The target is UreF, a urease accessory protein from Pseudovibrio.

Target sequence: MTEAVTVPALLQLMTWLSPAFPVGAFAYSHGLETAIQSQLITDKSEAQDYLHDLIEHGSGWNDALLLAAAWRAVHHEQGGELNAVNELALALCPGHERYLETTLQGDAFLKAAKPWGADSVRVRLQAKDIAYPVAIGALAKSSGIGESASVAAYLHGFCSNLVAVMMRLVPLGQSDGMAIMAHMSPHMEDVAIRVTNSTLDDLGNVSFYADFLAIAHEHQETRIFKS

Starting binder: SVREFIKELADLKRDYYEGKLSNEETREFLIKLLEKMLDKMSDKEFRKLIEALAEDIKDSDDDDSEDDIEKYLNKVAFVLFFWYKLERKR

Folding the sequences together gives this model.
Amino acid sequence: MTEAVTVPALLQLMTWLSPAFPVGAFAYSHGLETAIQSQLITDKSEAQDYLHDLIEHGSGWNDALLLAAAWRAVHHEQGGELNAVNELALALCPGHERYLETTLQGDAFLKAAKPWGADSVRVRLQAKDIAYPVAIGALAKSSGIGESASVAAYLHGFCSNLVAVMMRLVPLGQSDGMAIMAHMSPHMEDVAIRVTNSTLDDLGNVSFYADFLAIAHEHQETRIFKS
Amino acid sequence: SVREFIKELADLKRDYYEGKLSNEETREFLIKLLEKMLDKMSDKEFRKLIEALAEDIKDSDDDDSEDDIEKYLNKVAFVLFFWYKLERKR
Repeated sequence: MTEAVTVPALLQLMTWLSPAFPVGAFAYSHGLETAIQSQLITDKSEAQDYLHDLIEHGSGWNDALLLAAAWRAVHHEQGGELNAVNELALALCPGHERYLETTLQGDAFLKAAKPWGADSVRVRLQAKDIAYPVAIGALAKSSGIGESASVAAYLHGFCSNLVAVMMRLVPLGQSDGMAIMAHMSPHMEDVAIRVTNSTLDDLGNVSFYADFLAIAHEHQETRIFKS
Repeated sequence: SVREFIKELADLKRDYYEGKLSNEETREFLIKLLEKMLDKMSDKEFRKLIEALAEDIKDSDDDDSEDDIEKYLNKVAFVLFFWYKLERKR
């Protein structure tokens, strides 16, 4: 039997992940602006494929896992683990823009979320910089919100923000944007379920893995003489 | 522990992105971090991977750009992440 979302939890998530919540989400594109400028995304179908890839394998997947790991660290009363999750989140940020996105949103979120007890999260996370999904996961658990609901709401906000960017930059019409959100809904559900059954071992970054293997392959040709 | 190396990399990224470290200083730190990692890594194949990355960073003539430094930061991050996964499997 799955846990139902309570009305208070629903209202809190809707408030926190609303476009009106002052975290500057509209300013961040998760690489989307470059993809559009490079003509990797020119229509609705390519936009859907890009979003799908982000939540299945990319920054959306990683953020969801980090949120869940932070949620679990608070659930198990493991303050050291919560800080380790944040350290990993920051170490794995793939570049300066992504680092600024997550740390500025994290700081803004905790400042805006003071009415919901964000100061207690800030005390537990004594690091200077806090990743956005880590901040949300920790506060969600502290607020009595379930893990699955927190992940699903995050993914919805993630996709909704990027669809808004696509409507402006590709451009796409508003009806296309709504069609993309409807198309993505079952995928967001599936990813949220998968995240609840996954751990930080499942963090992904496939493009950097390919570069890493290329380096190893170059040096392994020398190694062939030793095996 | 691998957590301590992950924290060192997170701190390095913060300092680099805040402009507190030059490209040269960052590269030197990455090489030293990889050397510390080698002191703690016993798996023969994984040690060769860390050595290969350290050698690549040392031999690069074109790493004066921010893009090159970010590539090295990401490669060290992936090495640490694979080590993190190995530690969880024991």

The site combines a helical stretch of the target around E87, L88 and A91, the turn through P94 and H96, and loops bearing K128, D129 and D201. The 90-residue minibinder meets it mainly through helices 1 and 4. Every structure and binding outcome here comes from prediction, and none from measurement. Each mutant is made from the running best and compared with it.

Problem: What does I6K+R14E do in binder helix 1?

Solution: It is predicted to be severely damaging. I6 lies against target E87 and L88, and R14 against K128 and D129, but the mutant finds no reliable binding position. Putting a charge against leucine may be costly, though either mutation could be responsible.

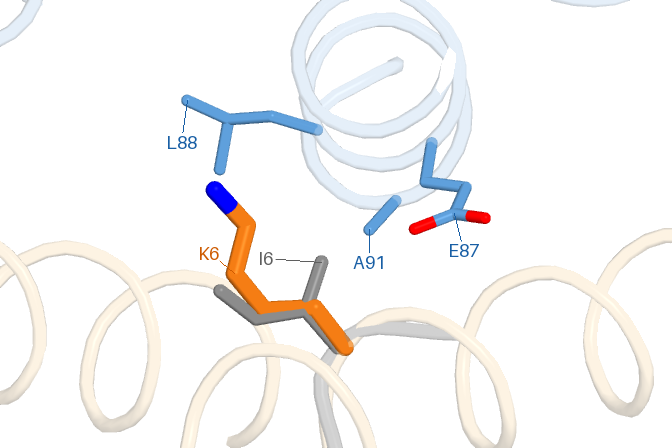
I6K, overlaid on the earlier design's pose near target E87, L88 and A91, with the old side chain gray, the new one orange and target residues blue. The close-ups each come from a single predicted structure, whose polar contacts are dashed; only those that persist from model to model count as bonds in the text.

Problem: How does K48Q+L49F in helix 3 fare?

Solution: It is predicted to be tolerated. Neither original residue holds a lasting contact, whereas Q48 hydrogen-bonds to target Q220 and F49 rests on F212 and A216. The extra contacts bring no clear gain, and the starting design stays.

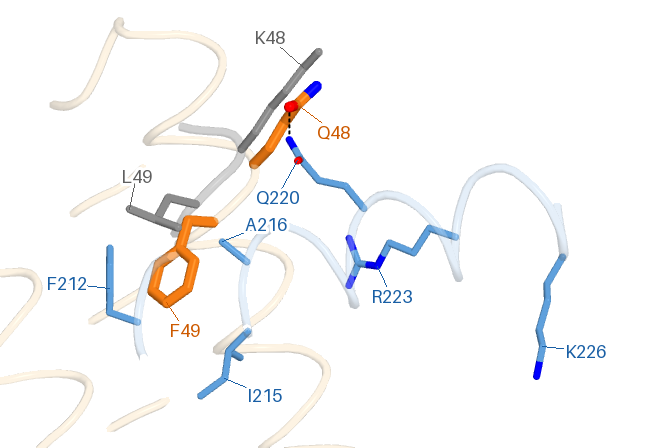
L49F and K48Q near target F212, A216 and Q220.

Problem: What follows from K13R+E66Y, in helices 1 and 4?

Solution: The computed outcome is essentially unchanged. Like lysine, R13 covers target A91 and hydrogen-bonds to the backbone of A91 and C93, suggesting that either long donor serves. Y66 packs and hydrogen-bonds with target H96, which E66 only grazes. Neither mutation is kept.

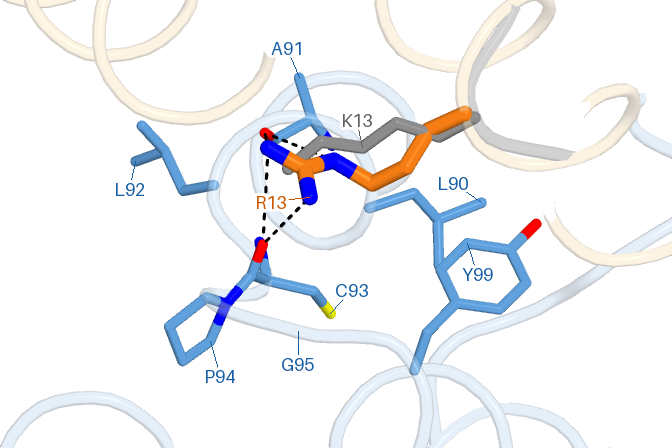
K13R near target A91 and C93.

Problem: What is the effect of R14G in helix 1?

Solution: It is computed to be favorable. R14 presses against target K128 and D129, while G14 only brushes Y99 and D129, and the backbone of binder Y17 gains a hydrogen bond to target H96. Removing a bulky positive group beside K128 may let the helix settle better. This mutant becomes the running best.

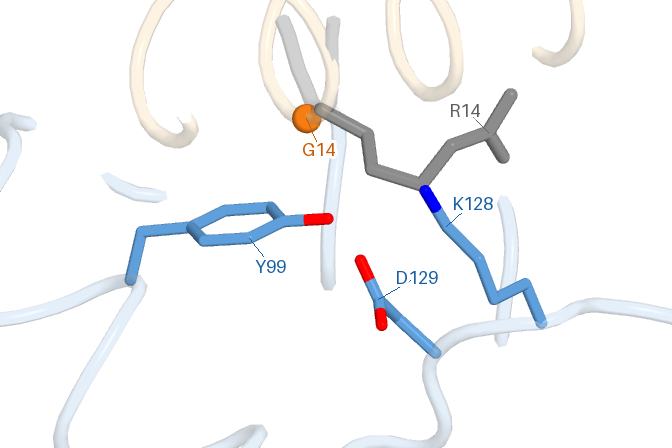
R14G near target Y99, K128 and D129.

Problem: How does I6L+L53W, in helices 1 and 3, compare?

Solution: It is computed to be strongly unfavorable. L6 retains target L88 but loses E87, and W53 scarcely reaches I215 from a position with no regular contact before. Binder F81 and Y84 also lose target D201 and L200, respectively. Isoleucine's shape may matter, or tryptophan may crowd the binder's core.

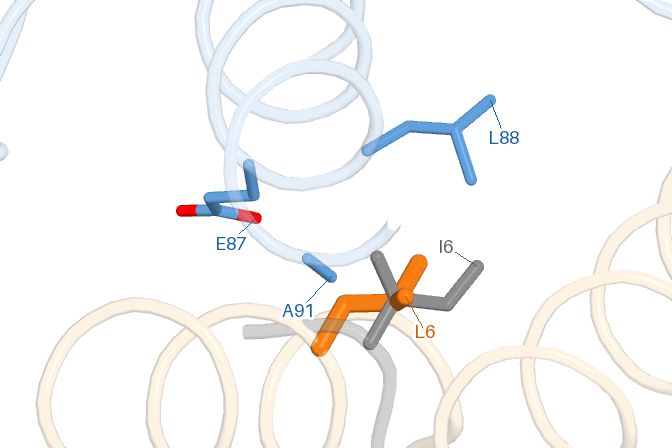
I6L near target E87, L88 and A91.

Problem: What about K7R+K32S, in helices 1 and 2?

Solution: The pair is predicted to be tolerated, and is not kept. R7 lies against acidic target E87 as K7 does, preserving the positive charge. Position 32 stays out of the interface.

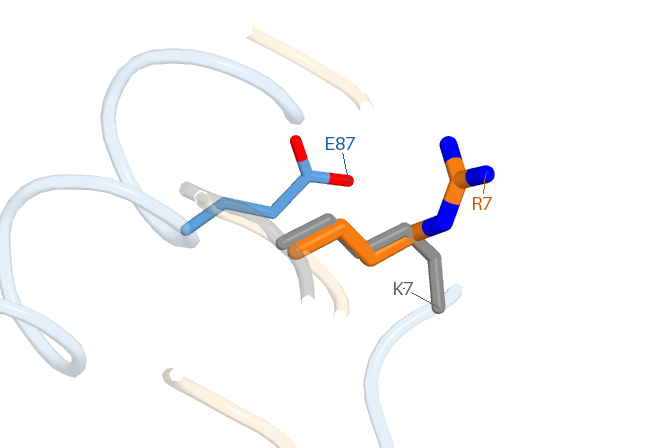
K7R beside target E87.

Problem: What does K7E+Y17K do in helix 1?

Solution: It is predicted to be highly damaging. K7 contacts target E87, and Y17 spreads over G95, H96 and Y99, but the mutant has no dependable docking arrangement. An acid facing E87 and the loss of a broad aromatic surface are both plausible causes.

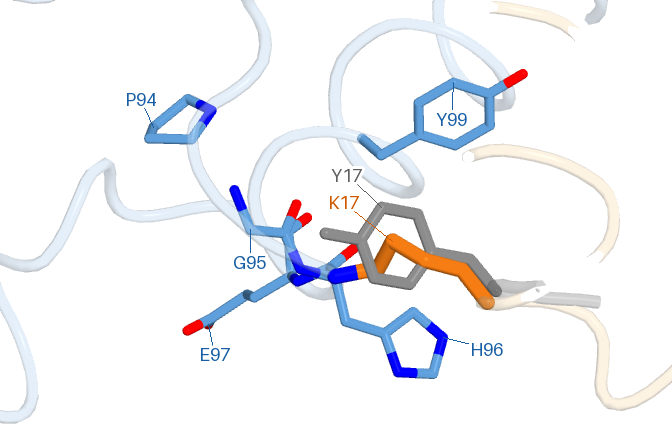
Y17K, overlaid on the earlier design's pose near target G95, H96 and Y99.

Problem: How does K13P+E51P, in helices 1 and 3, fare?

Solution: It is computed to be very unfavorable. K13 bonds to the target backbone at A91 and C93, and E51 has no stable target partner. The mutant cannot be placed with confidence, perhaps because proline cannot donate those hydrogen bonds and tends to break helices.

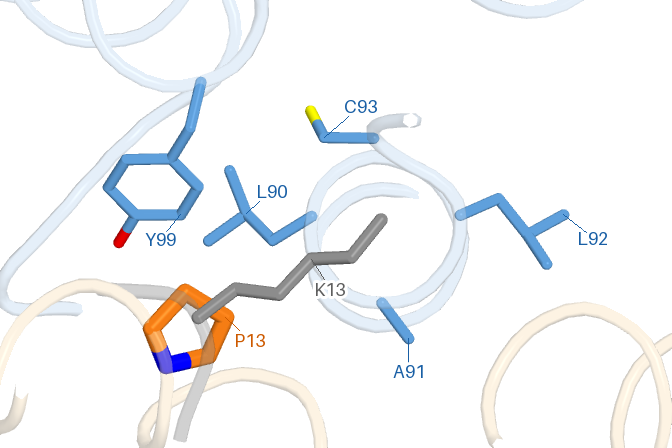
K13P near target A91 and C93.

Problem: What happens with E70K in helix 4?

Solution: It is predicted to be severely damaging. E70 only skims target P94, G95 and H96, whereas K70 packs against P94 and G95. The contacts do not explain the loss, though reversing the charge near H96 or within the binder may contribute.

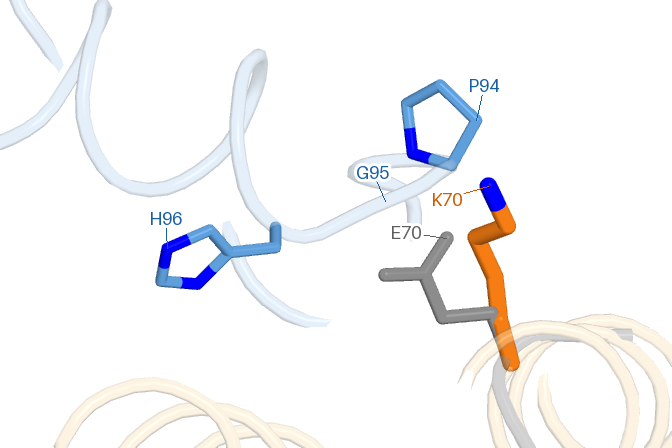
E70K near target P94, G95 and H96.

Problem: What is the outcome of F82T+R88Y in helix 4?

Solution: It is computed to be unfavorable. R88 forms a salt bridge with target D201, which neutral Y88 hardly reaches. That loss is a likely cause. Neither F82 nor T82 consistently meets the target, but threonine could also weaken the binder's own packing.

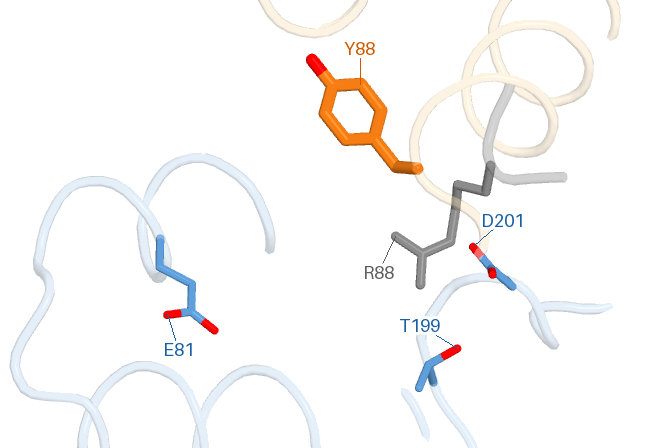
R88Y near target E81, T199 and D201.

Problem: How does R3Y+Y84E, in helices 1 and 4, compare?

Solution: It is predicted to be heavily damaging. Binder R3 pairs with target E87, rests on A84 and bonds to the G80 backbone, while binder Y84 covers target L88 and L200. No trustworthy complex emerges for the mutant, which both removes a charge pair and offers an acid to leucines.

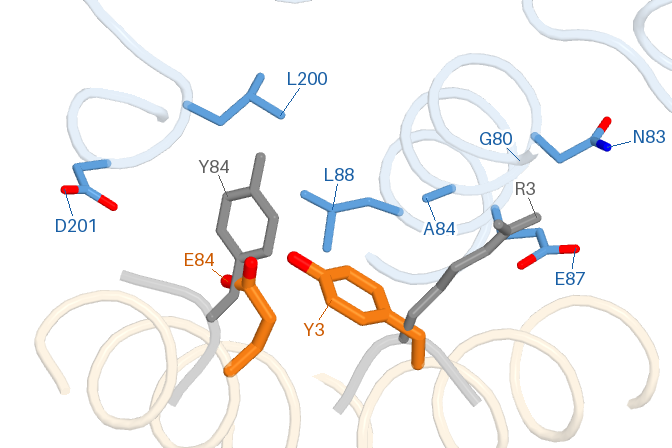
R3Y and Y84E near target G80, E87, L88 and L200.

Problem: What does L49I+E55A do in helix 3?

Solution: Its computed effect is neutral. I49 sits more fully on target F212 and A216 than L49, and position 55 makes no lasting contact either way. As with F49, closer packing here earns nothing evident, so the running best stands.

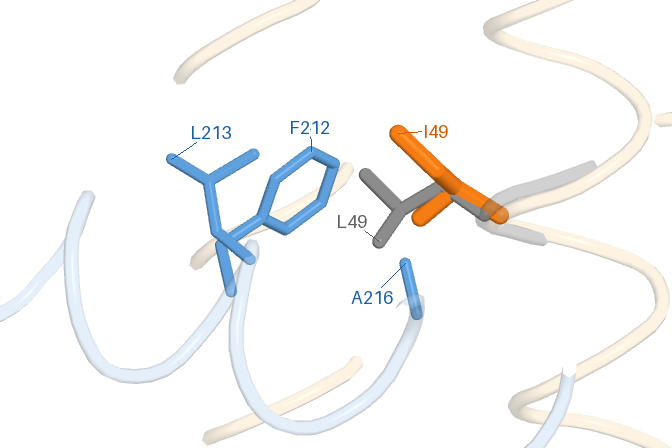
L49I near target F212 and A216.

Problem: What follows from F78I+F81Y in helix 4?

Solution: The pair is predicted to be advantageous. F78 contacts only target F208, whereas I78 also reaches D211, F212 and I215. F81 lies against target L88, L92, D201 and L203. Y81 packs against L92, L203 and F208 and, presumably through its hydroxyl, hydrogen-bonds to the backbone of L200, D201 and L203.

Binder F46 and F82 also engage target F212 and F208, respectively, and K75 forms a salt bridge with E218. Better hydrophobic fit and polar anchoring may both help, but their shares cannot be separated. Both mutations enter the running best.

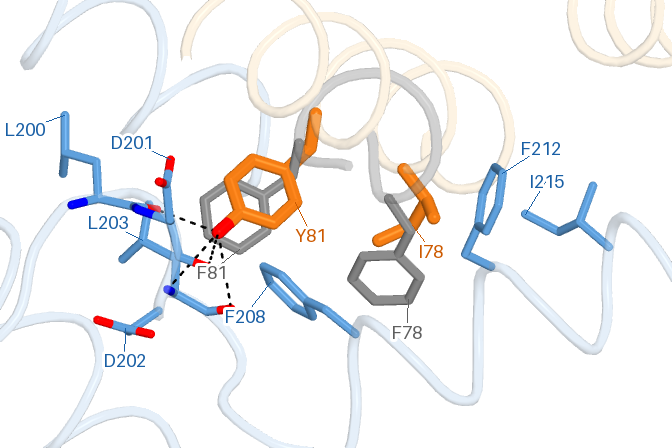
F81Y and F78I near target L200, D201, L203, F208, F212 and I215.

Problem: How does A10F+A52E, in helices 1 and 3, fare?

Solution: It is computed to be unfavorable. A10 nestles against target E87, L90 and A91, but F10 loses A91. Binder R3 gives up its bonds to target G80 and E87, although K13 gains one to the L90 backbone. E52 retains alanine's contact with target H219. The large ring may displace helix 1, though A52E is not cleared.

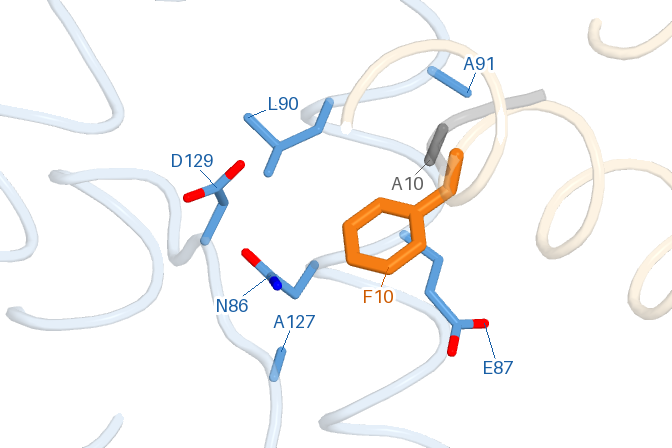
A10F near target E87, L90 and A91.

Problem: What about I6H+A52Y, also in helices 1 and 3?

Solution: A large loss is predicted, making the pair damaging. H6 still meets target E87 and L88, while position 52 shifts from H219 to E218. Binder A10 loses target A91, Y17 its backbone bond to H96, and F46 its contact with F212. Either ring could be unsettling the fit.

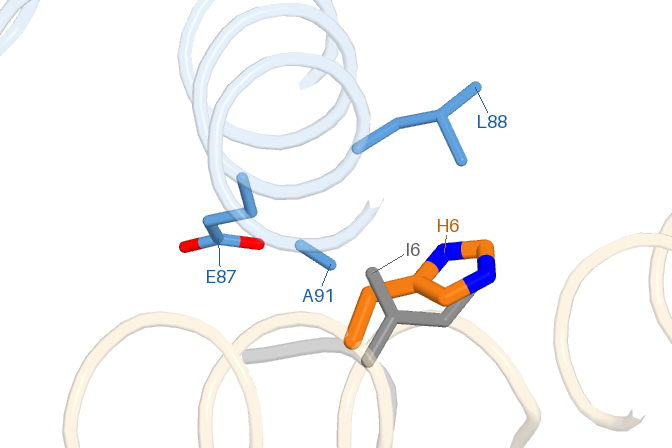
I6H near target E87, L88 and A91.

Problem: What does F46Y+K85E, in helices 3 and 4, do?

Solution: It is predicted to be tolerated. Y46 keeps the aromatic contact with target F212. E85 still touches target D201 but replaces lysine's hydrogen bond to that backbone with a like-charge approach, and binder Y84 loses target L200. The contacts do not show why this costs so little. The pair is not kept.

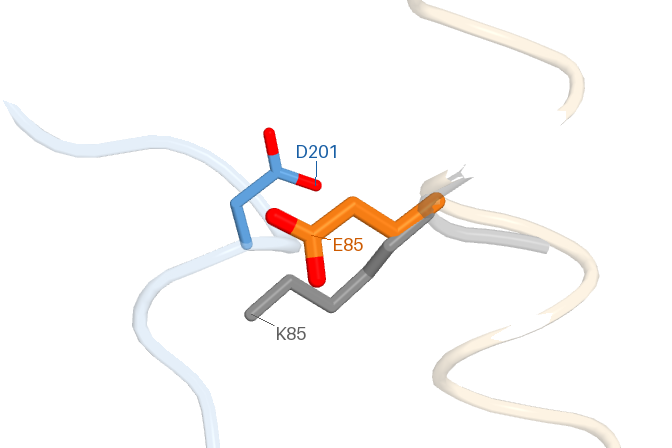
K85E beside target D201.

Problem: What is the effect of S22T, in a binder loop?

Solution: It is computed to be neutral. Neither small hydroxyl residue holds any contact with the target, and the running best is unchanged.

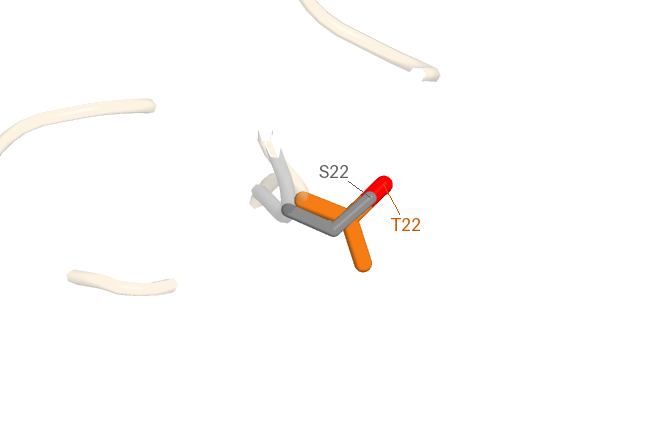
S22T, with no target residue close enough to be drawn.

Problem: How does E18K+L49A, in helices 1 and 3, compare?

Solution: It is computed to be favorable. E18 pairs with target K128 but sits near the like charge of D129, whereas K18 forms a salt bridge with D129. A49 largely withdraws from target F212 and I215, which L49 packs against, while binder L53 and V79 move onto I215. Better charge matching, room for neighboring residues, or both may explain the gain. Both mutations are kept.

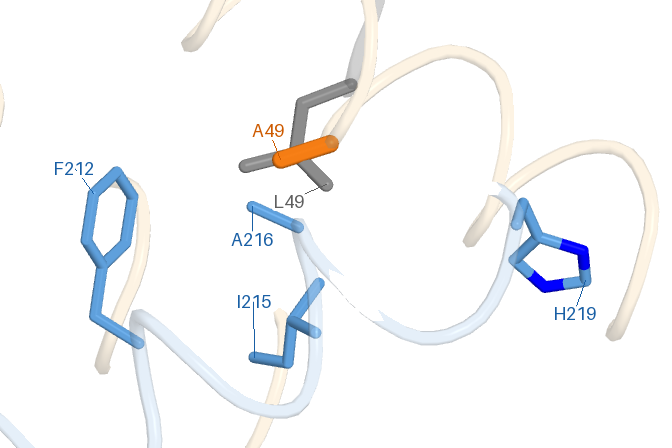
L49A near target F212, I215 and A216.

The best design overall carries R14G+E18K+L49A+F78I+F81Y. It is predicted to be far better than the start, with a confidently modelled interface.

Final binder: SVREFIKELADLKGDYYKGKLSNEETREFLIKLLEKMLDKMSDKEFRKAIEALAEDIKDSDDDDSEDDIEKYLNKVAIVLYFWYKLERKR

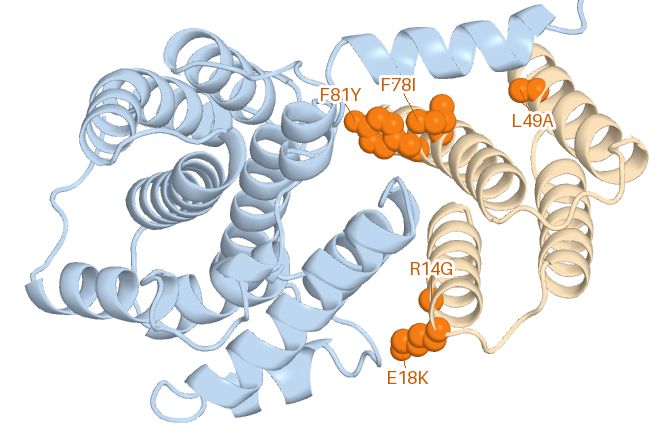
The whole final complex, with the target pale blue, the binder pale orange and side chains that differ from the start as orange spheres.

Along binder helix 1, the predictions favor positive residues at 3 and 7 beside target E87, isoleucine at 6 against L88, and a small residue at 10 near A91. They favor lysine or arginine at 13 for the target backbone, glycine over arginine at 14, tyrosine at 17 across G95, H96 and Y99, and lysine at 18 facing D129.

Along helix 4, they favor glutamate over lysine at 70, isoleucine at 78 on target F208, F212 and I215, and tyrosine at 81 bonding to the loop around D201. Binder Y84 covers the target's leucines, and R88 pairs with D201. Helix 3 adds an aromatic at 46 against target F212 and leucine at 53 against I215, while position 49 can be small.

The predictions argue against helical prolines, substitutes for I6, bulk at 10, acids facing target E87 or its neighboring leucines, and lysine at 70. Only R14G and E70K change the outcome as single mutations, so the other preferences rest on paired mutations and modelled contacts.